The target was a DUF3299 domain-containing protein from Pseudomonas, and the binder was an 86-residue helical minibinder.

Target sequence: MKSLDGQSVRLPGYIVPLEVSEEGRTTDFLLVPYFGACIHVPPPPSNQIVHVTSEVGVKLDELYQPYWIEGDMQVKPSTSELADAGYQMAAQKIYVYELPE

Starting binder: EPALERMAKRILELIEEGKLDFAEFAMANFINAVGVMLKEEKEEAIRLHDEFMELRRRGASKEEYKKVGEKYLELAKEVEEKLRNQ

Modelled complex:
């Protein structure tokens, strides 16, 4: 039986840091579909949140903008103090979601 | 330069550029980063975010927005000093 499991996907969203390195990067974070998730409003449903790990990470002062994240996605729940995520992903590429000025 | 200070300076830059939606996003990121580092200071960062949103709701001046950004910078410095002393 052929499966879509293990397929590389590209997902847009905002990064919510779960871990911070001494260099001011996050390598363990949530990808959420809208601004303000997990701050002033209830978190999104877990099937809209991806728990992402990254070897290089993203600088904390660059998180104010949305991103595209590419990687192999797993239907695998995770929990954190901020929200439950329905998916996990090891990021292969992370780059800025281009916004109009 | 410490990460929280860079984040606070980014907030001020975005306010100066009139990019208030991006500034608000940067404040949310600041709140989360502080919460990972020192949970008690998270509450002050949230209060500043609420202040900024209230200012936006009533159409405040750039100078008023910048005062909130300056409070984020002051908070960043206080947190960084506290981490060094712990």

The site combined a target strand, Tyr14 to Pro17, with loops carrying hydrophobic and aromatic residues (Val20, Phe35, Ile39, Leu60, Leu63, Tyr64), His40 and the acidic Asp61 and Glu81. However plausible, the structures and binding effects described here were all computed, not measured. Every swap was made in the binder, and each mutant was built on and compared with the current lead, initially the starting design.

## Mutant 1: Arg10Leu and Glu24Arg

Arg10, on helix 1, made a salt bridge to target Asp61, hydrogen-bonded to its backbone and leaned on Tyr64. Glu24, on helix 2, rested against target Phe35. Swapping them for leucine and arginine lowered predicted affinity. No reliable pose emerged, so the lost salt bridge was only a possible cause.

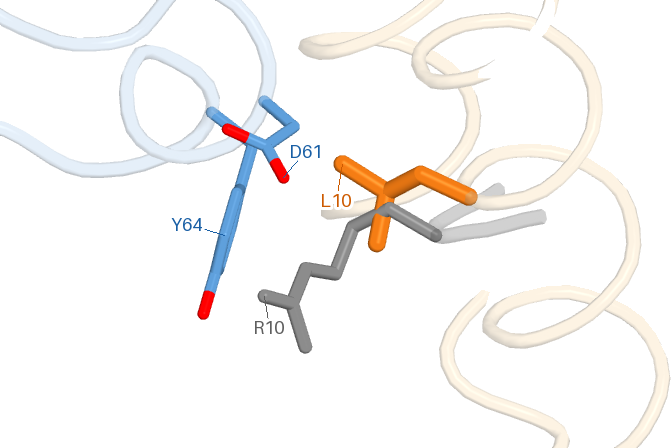
Arg10Leu beside target Asp61 and Tyr64, with the old side chain gray, the new one orange and target residues blue. These views use one predicted model apiece and draw its polar contacts as dashes; a bond that most other predictions lack is treated as absent in the text.

## Mutant 2: Glu24Arg and Lys42Trp

Glu24Arg, next to target Phe35, was now paired with tryptophan in place of Lys42, a helix 3 residue with no consistent target contact. The pair was predicted to be harmful, and the binder's placement was uncertain. Arg24 was a common suspect in both mutants, but neither isolated it.

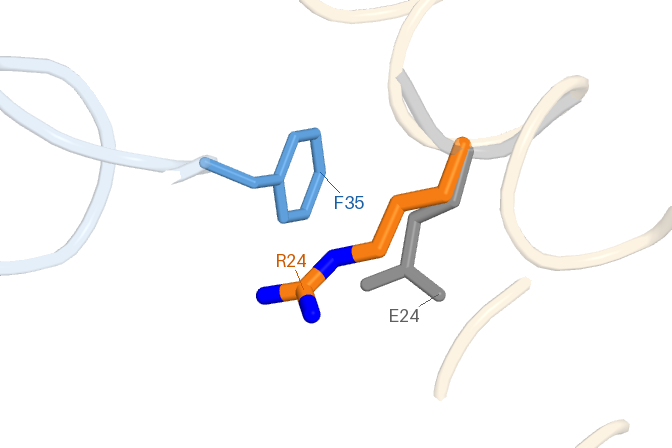
Glu24Arg near target Phe35, with the mutant laid onto the earlier design's pose.

## Mutant 3: Leu14Trp

Leu14, on helix 1, lay against target Tyr64. With tryptophan there, the design was expected to be a weaker binder. The complex could not be modelled with confidence, but the indole may have been too bulky beside the tyrosine.

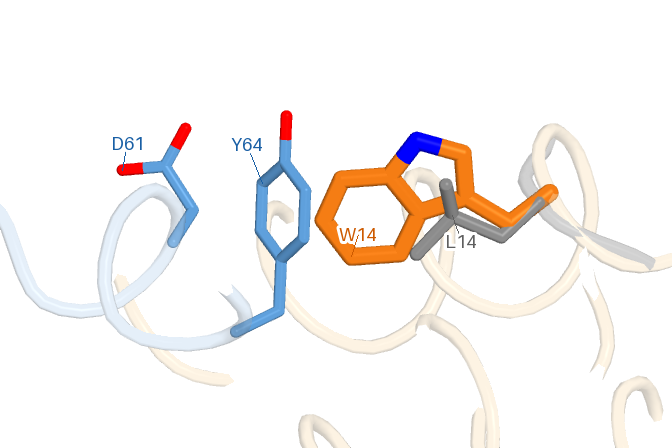
Leu14Trp near target Asp61 and Tyr64, with the mutant laid onto the earlier design's pose.

## Mutant 4: Met7Gln

Glutamine replaced Met7, which reached from helix 1 to target Leu60 and Asp61. Predicted affinity fell, and the binding geometry was unresolved. A polar amide was probably a poorer neighbour for Leu60 than methionine's greasy thioether.

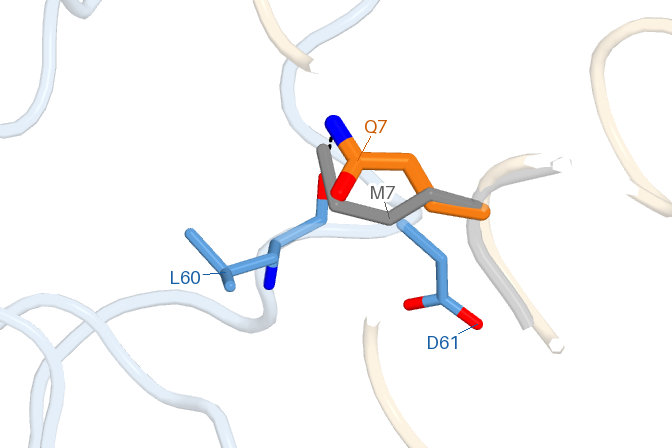
Met7Gln beside target Leu60 and Asp61.

## Mutant 5: Phe25Leu

Phe25, on helix 2, sat among three target aromatics: Tyr14, Phe35 and Tyr64. Leucine in its place gave lower predicted affinity. Its forked tip may have fitted the rings poorly, though there was no dependable structure to check.

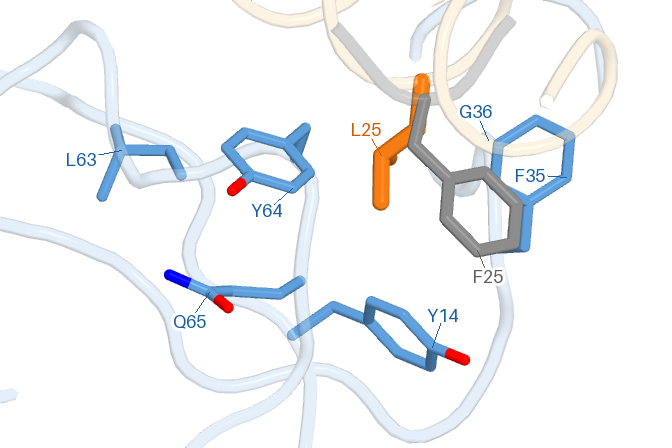
Phe25Leu among target residues including Tyr14, Phe35 and Tyr64.

## Mutant 6: Ala3Tyr

Ala3, early in helix 1, only grazed target Gly24 and Leu60. Swapping it for tyrosine was predicted to be harmful and left the docking uncertain. A light contact need not mean spare room, and the ring may have crowded the target's loops.

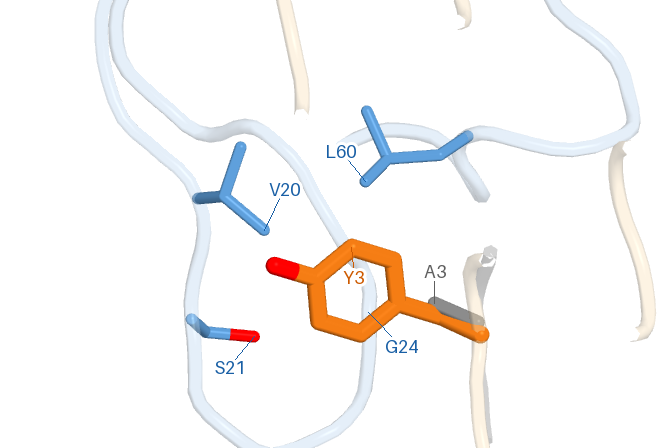
Ala3Tyr near target Val20, Ser21, Gly24 and Leu60.

## Mutant 7: Arg6Ala and Met7Thr

On helix 1, Arg6 formed a salt bridge with target Asp61, while Met7 touched Leu60 and Asp61. With alanine and threonine in their places, predicted affinity was lower. No trustworthy pose was found, and either the lost charge pair or reduced hydrophobic contact could have been responsible. The starting design remained the current lead.

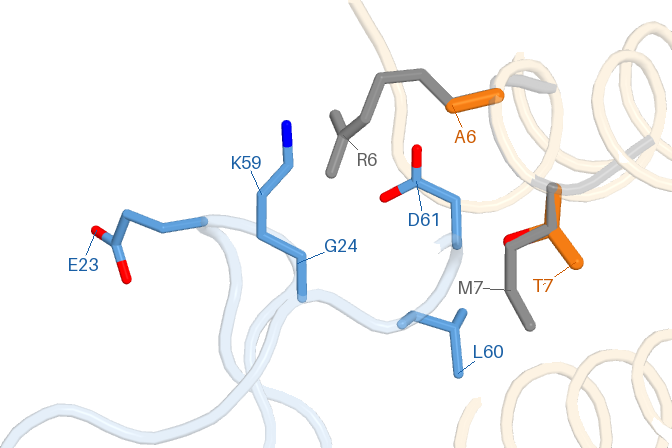
Arg6Ala and Met7Thr near target residues including Leu60 and Asp61.

## Mutant 8: His49Phe

His49, on helix 3, lay against target His40 and hydrogen-bonded to it. When it became phenylalanine, predicted affinity rose sharply. The new ring contacted both Ile39 and His40, while binder Met53 lost its contact with His40. Covering the hydrophobic isoleucine was probably worth more than a hydrogen bond that water could also supply. This mutant became the current lead.

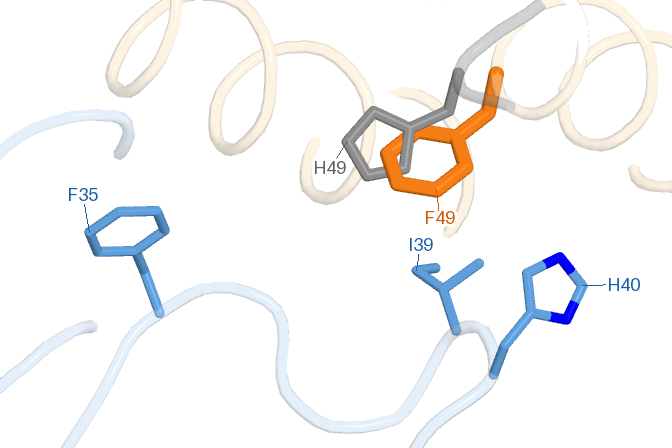
His49Phe beside target Phe35, Ile39 and His40.

## Mutant 9: Phe25Thr

In the current lead, Phe25 touched target Tyr14, Phe35, Leu63 and Tyr64. The threonine mutant was expected to be a stronger binder, and the swap was carried forward. Thr25 gave up Leu63 but still met all three aromatics. Since leucine had fared worse, albeit in the starting design, threonine's short, beta-branched shape may have mattered more than simply removing the ring.

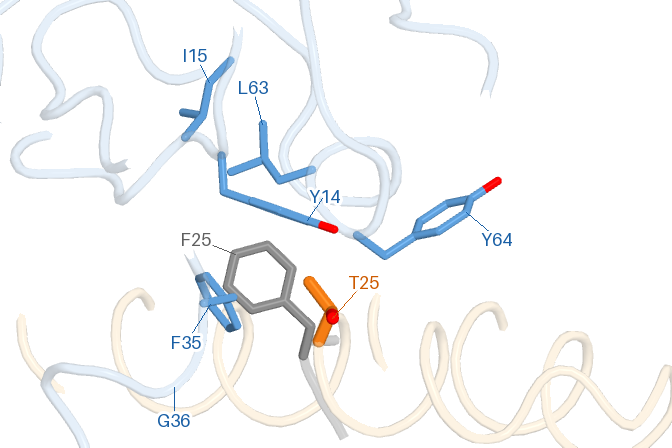
Phe25Thr among target residues including Tyr14, Phe35, Leu63 and Tyr64.

## Mutant 10: Leu14Phe

Leu14, still against target Tyr64, was swapped for phenylalanine, and predicted affinity fell. Phe14 kept that contact. Binder Asn29 moved its hydrogen bond from the backbone of target Tyr64 to that of Leu63, and binder Asn32 and Val36 picked up target Val16 and Leu18, respectively. As with tryptophan, extra bulk may have disturbed the fit.

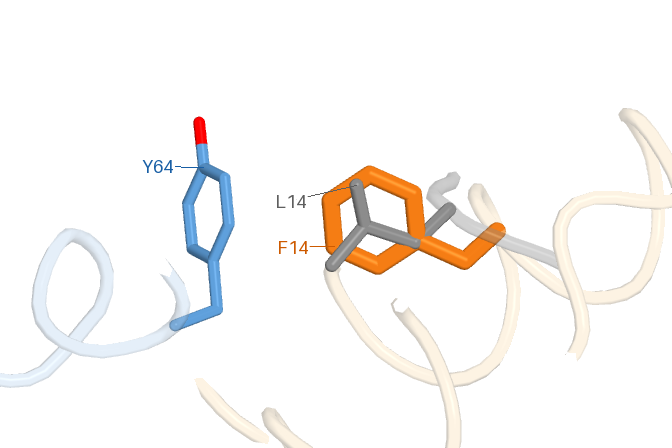
Leu14Phe beside target Tyr64.

## Mutant 11: Asn32Gly

Asn32, on helix 2, rested on Pro17 in the target's strand. Reducing it to glycine was predicted to be very harmful, and no convincing complex was obtained. Glycine removes side-chain packing and tends to destabilize helices, so both effects may have contributed.

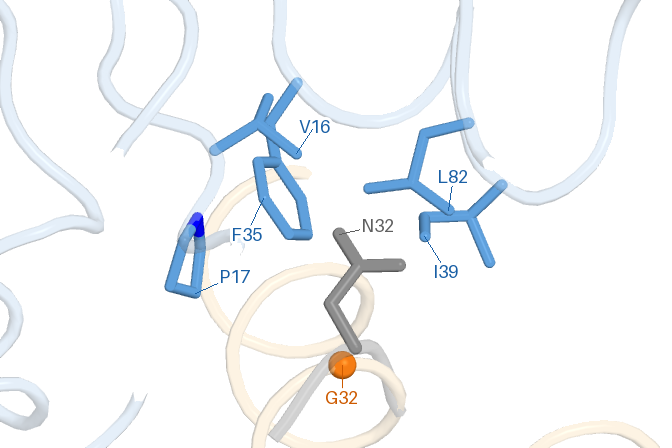
Asn32Gly near target Val16, Pro17, Phe35, Ile39 and Leu82.

## Mutant 12: Thr25Asp and Lys39Gly

Thr25 touched target Tyr14, Phe35 and Tyr64, and Lys39, on helix 3, made a salt bridge to target Glu81. With aspartate and glycine in their places, predicted affinity was far lower and the pose unreliable. Placing a charge among aromatics and removing a salt bridge were both plausible costs that this mutant could not separate.

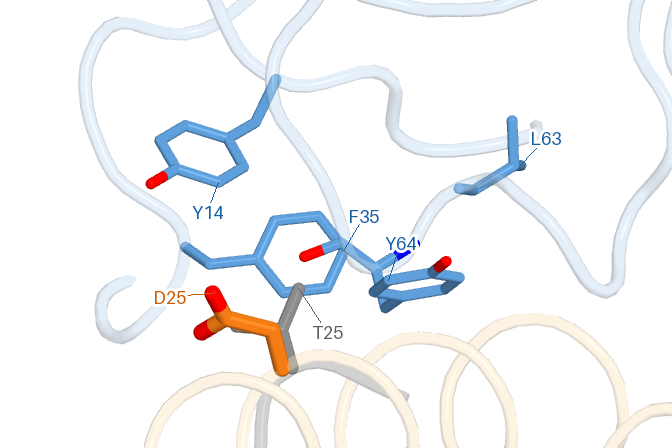
Thr25Asp among target Tyr14, Phe35, Leu63 and Tyr64.

## Mutant 13: Val36Asn

Asparagine replaced Val36, which made a hydrophobic contact from helix 2 to target Val20. The result was expected to be a much weaker binder. Asn36 merely brushed target Glu81, and binder Asn32 lost its hold on target Pro17. A polar amide probably suited this patch badly enough to shift the binder.

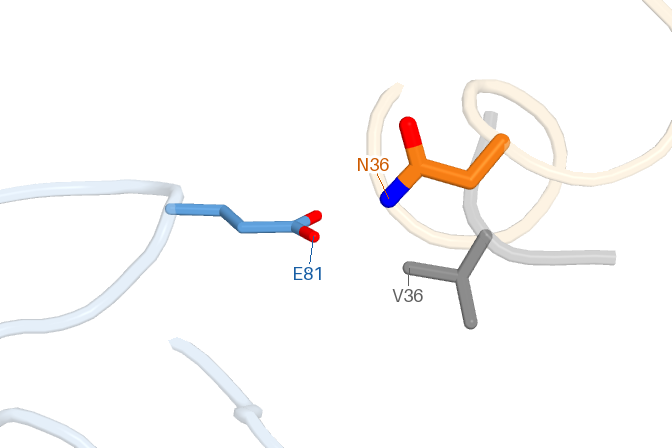
Val36Asn near target Glu81, with the old binder laid onto the new pose.

## Mutant 14: Thr25Asp

Thr25, amid the three target aromatics, was swapped for aspartate with Lys39 left intact. Predicted affinity fell steeply, again without a dependable pose. Aspartate alone was therefore enough for a large predicted loss, probably because its carboxylate would have to shed water with no positive partner to compensate.

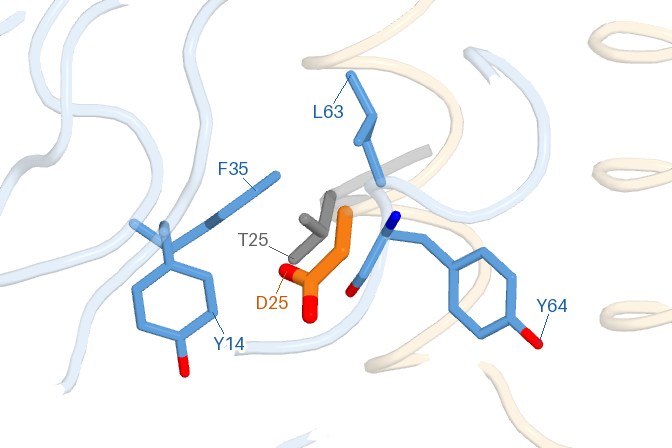
Thr25Asp beside target Tyr14, Phe35, Leu63 and Tyr64.

## Mutant 15: Met7Val and Ile31Val

Met7 touched target Leu60 and Asp61, and Ile31, on helix 2, touched target Ile39. Changing both to valine was predicted to be helpful, making this the current lead. Both valines kept those partners. Binder Ala33 gained target Leu60, binder Val36 traded Val20 for Leu18, and binder Thr25 lost Tyr14. Smaller nonpolar side chains may have let the helices settle closer, but neither swap could be credited alone.

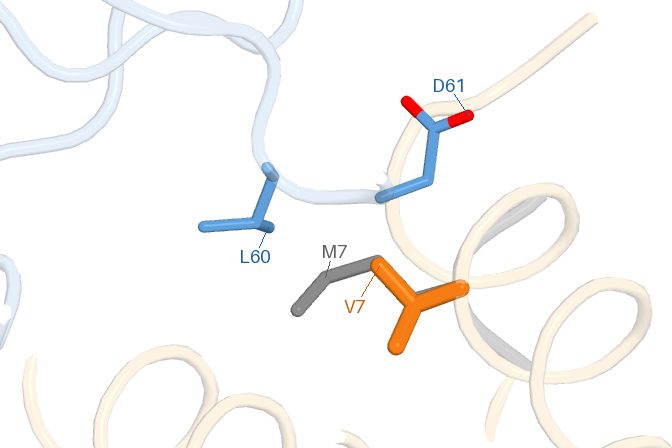
Met7Val beside target Leu60 and Asp61.

## Mutant 16: Val7Tyr

Val7, against target Leu60 and Asp61, became tyrosine. Predicted affinity was much lower. Tyr7 reached the same residues, but binder Arg10 lost its hydrogen bond to the Asp61 backbone. Binder Asn29 switched from the Tyr64 backbone to that of Leu63, and Asn32 gained target Val16. The large ring probably pushed helix 1 out of position.

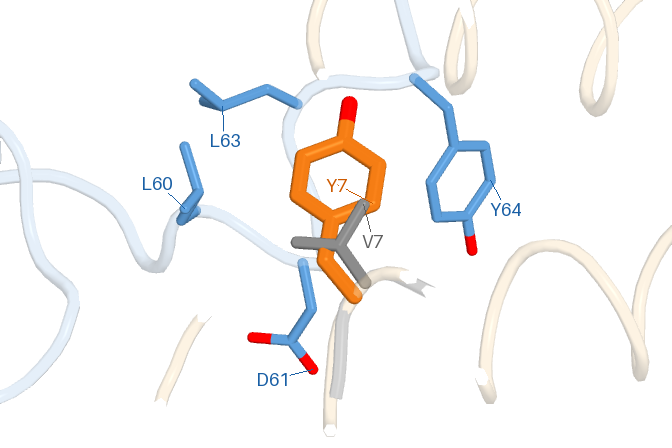
Val7Tyr near target Leu60, Asp61, Leu63 and Tyr64.

## Mutant 17: Thr25Met and Asn32Phe

Thr25 now touched target Phe35 and Tyr64, and Asn32 touched target Pro17. With methionine and phenylalanine there, the design was expected to be a weaker binder. Yet Met25 regained target Tyr14, and Phe32 spread across Val16, Pro17, Cys38, Ile39 and Leu82. The added contacts did not explain the loss, although Asn29 again switched to the Leu63 backbone, suggesting that bulk had altered the seating.

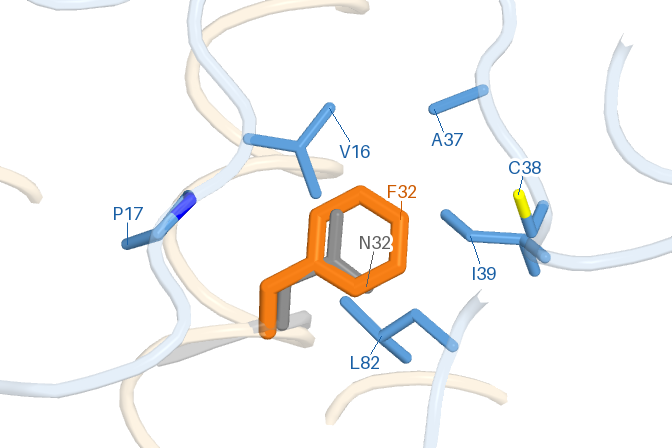
Asn32Phe among target residues including Val16, Pro17, Cys38, Ile39 and Leu82.

## Mutant 18: Arg10Leu

Arg10, which held both the side chain and backbone of target Asp61 and lay against Tyr64, was swapped on its own for leucine. Predicted affinity fell. Leu10 still touched both residues but could form neither the salt bridge nor the hydrogen bond, which likely accounted for the loss.

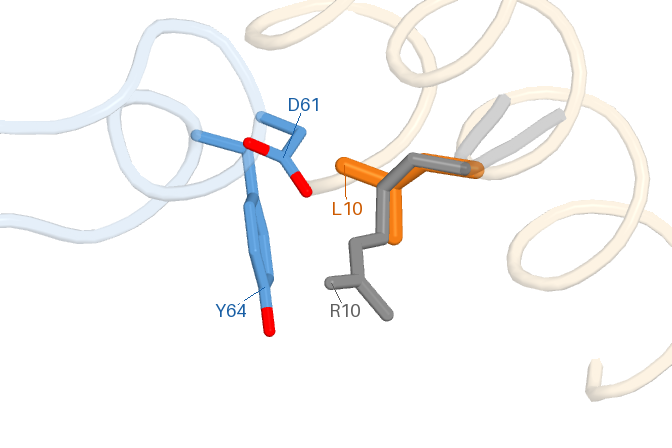
Arg10Leu beside target Asp61 and Tyr64.

## The final design

Mutant 15 was the best overall, carrying Met7Val, Phe25Thr, Ile31Val and His49Phe. Its interface was modelled with confidence, and its predicted affinity was far higher than the starting design's.

Final binder: EPALERVAKRILELIEEGKLDFAETAMANFVNAVGVMLKEEKEEAIRLFDEFMELRRRGASKEEYKKVGEKYLELAKEVEEKLRNQ

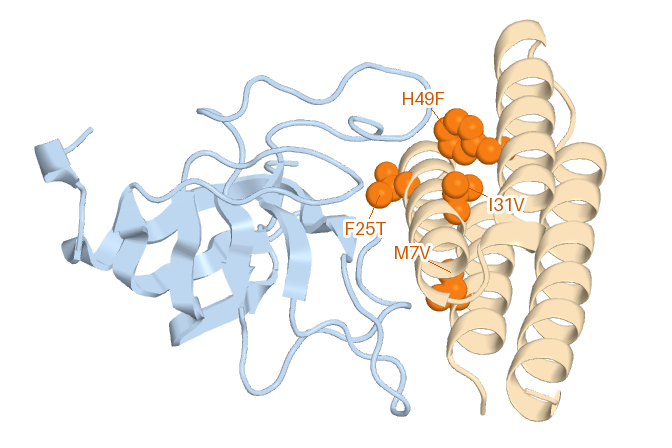
The final complex, with the target pale blue, the binder pale orange and side chains that differ from the start as orange spheres.

## What the predictions favored

On helix 1, the predictions favored arginine at position 10 to grip target Asp61, with Arg6 supplying another salt bridge. Around these they preferred modest nonpolar side chains: alanine at 3, valine at 7 (tested only together with Val31) and leucine at 14.

On helix 2, they favored compact threonine at 25 against target Phe35 and Tyr64, asparagine at 32 on Pro17 and hydrophobic valine at 36, with binder Asn29 bonded to the Tyr64 backbone. On helix 3, phenylalanine at 49 over target Ile39 and His40 gave the largest predicted gain. Binder Lys39 and Asp50 made polar links to target Glu81 and His40, though neither was tested alone.

The swaps to avoid were aromatics at 3, 7 or 14, amides at 7 or 36, leucine at 10 or 25, aspartate at 25 and glycine at 32. Outside position 49, added bulk was never predicted to help, even when it reached more of the target.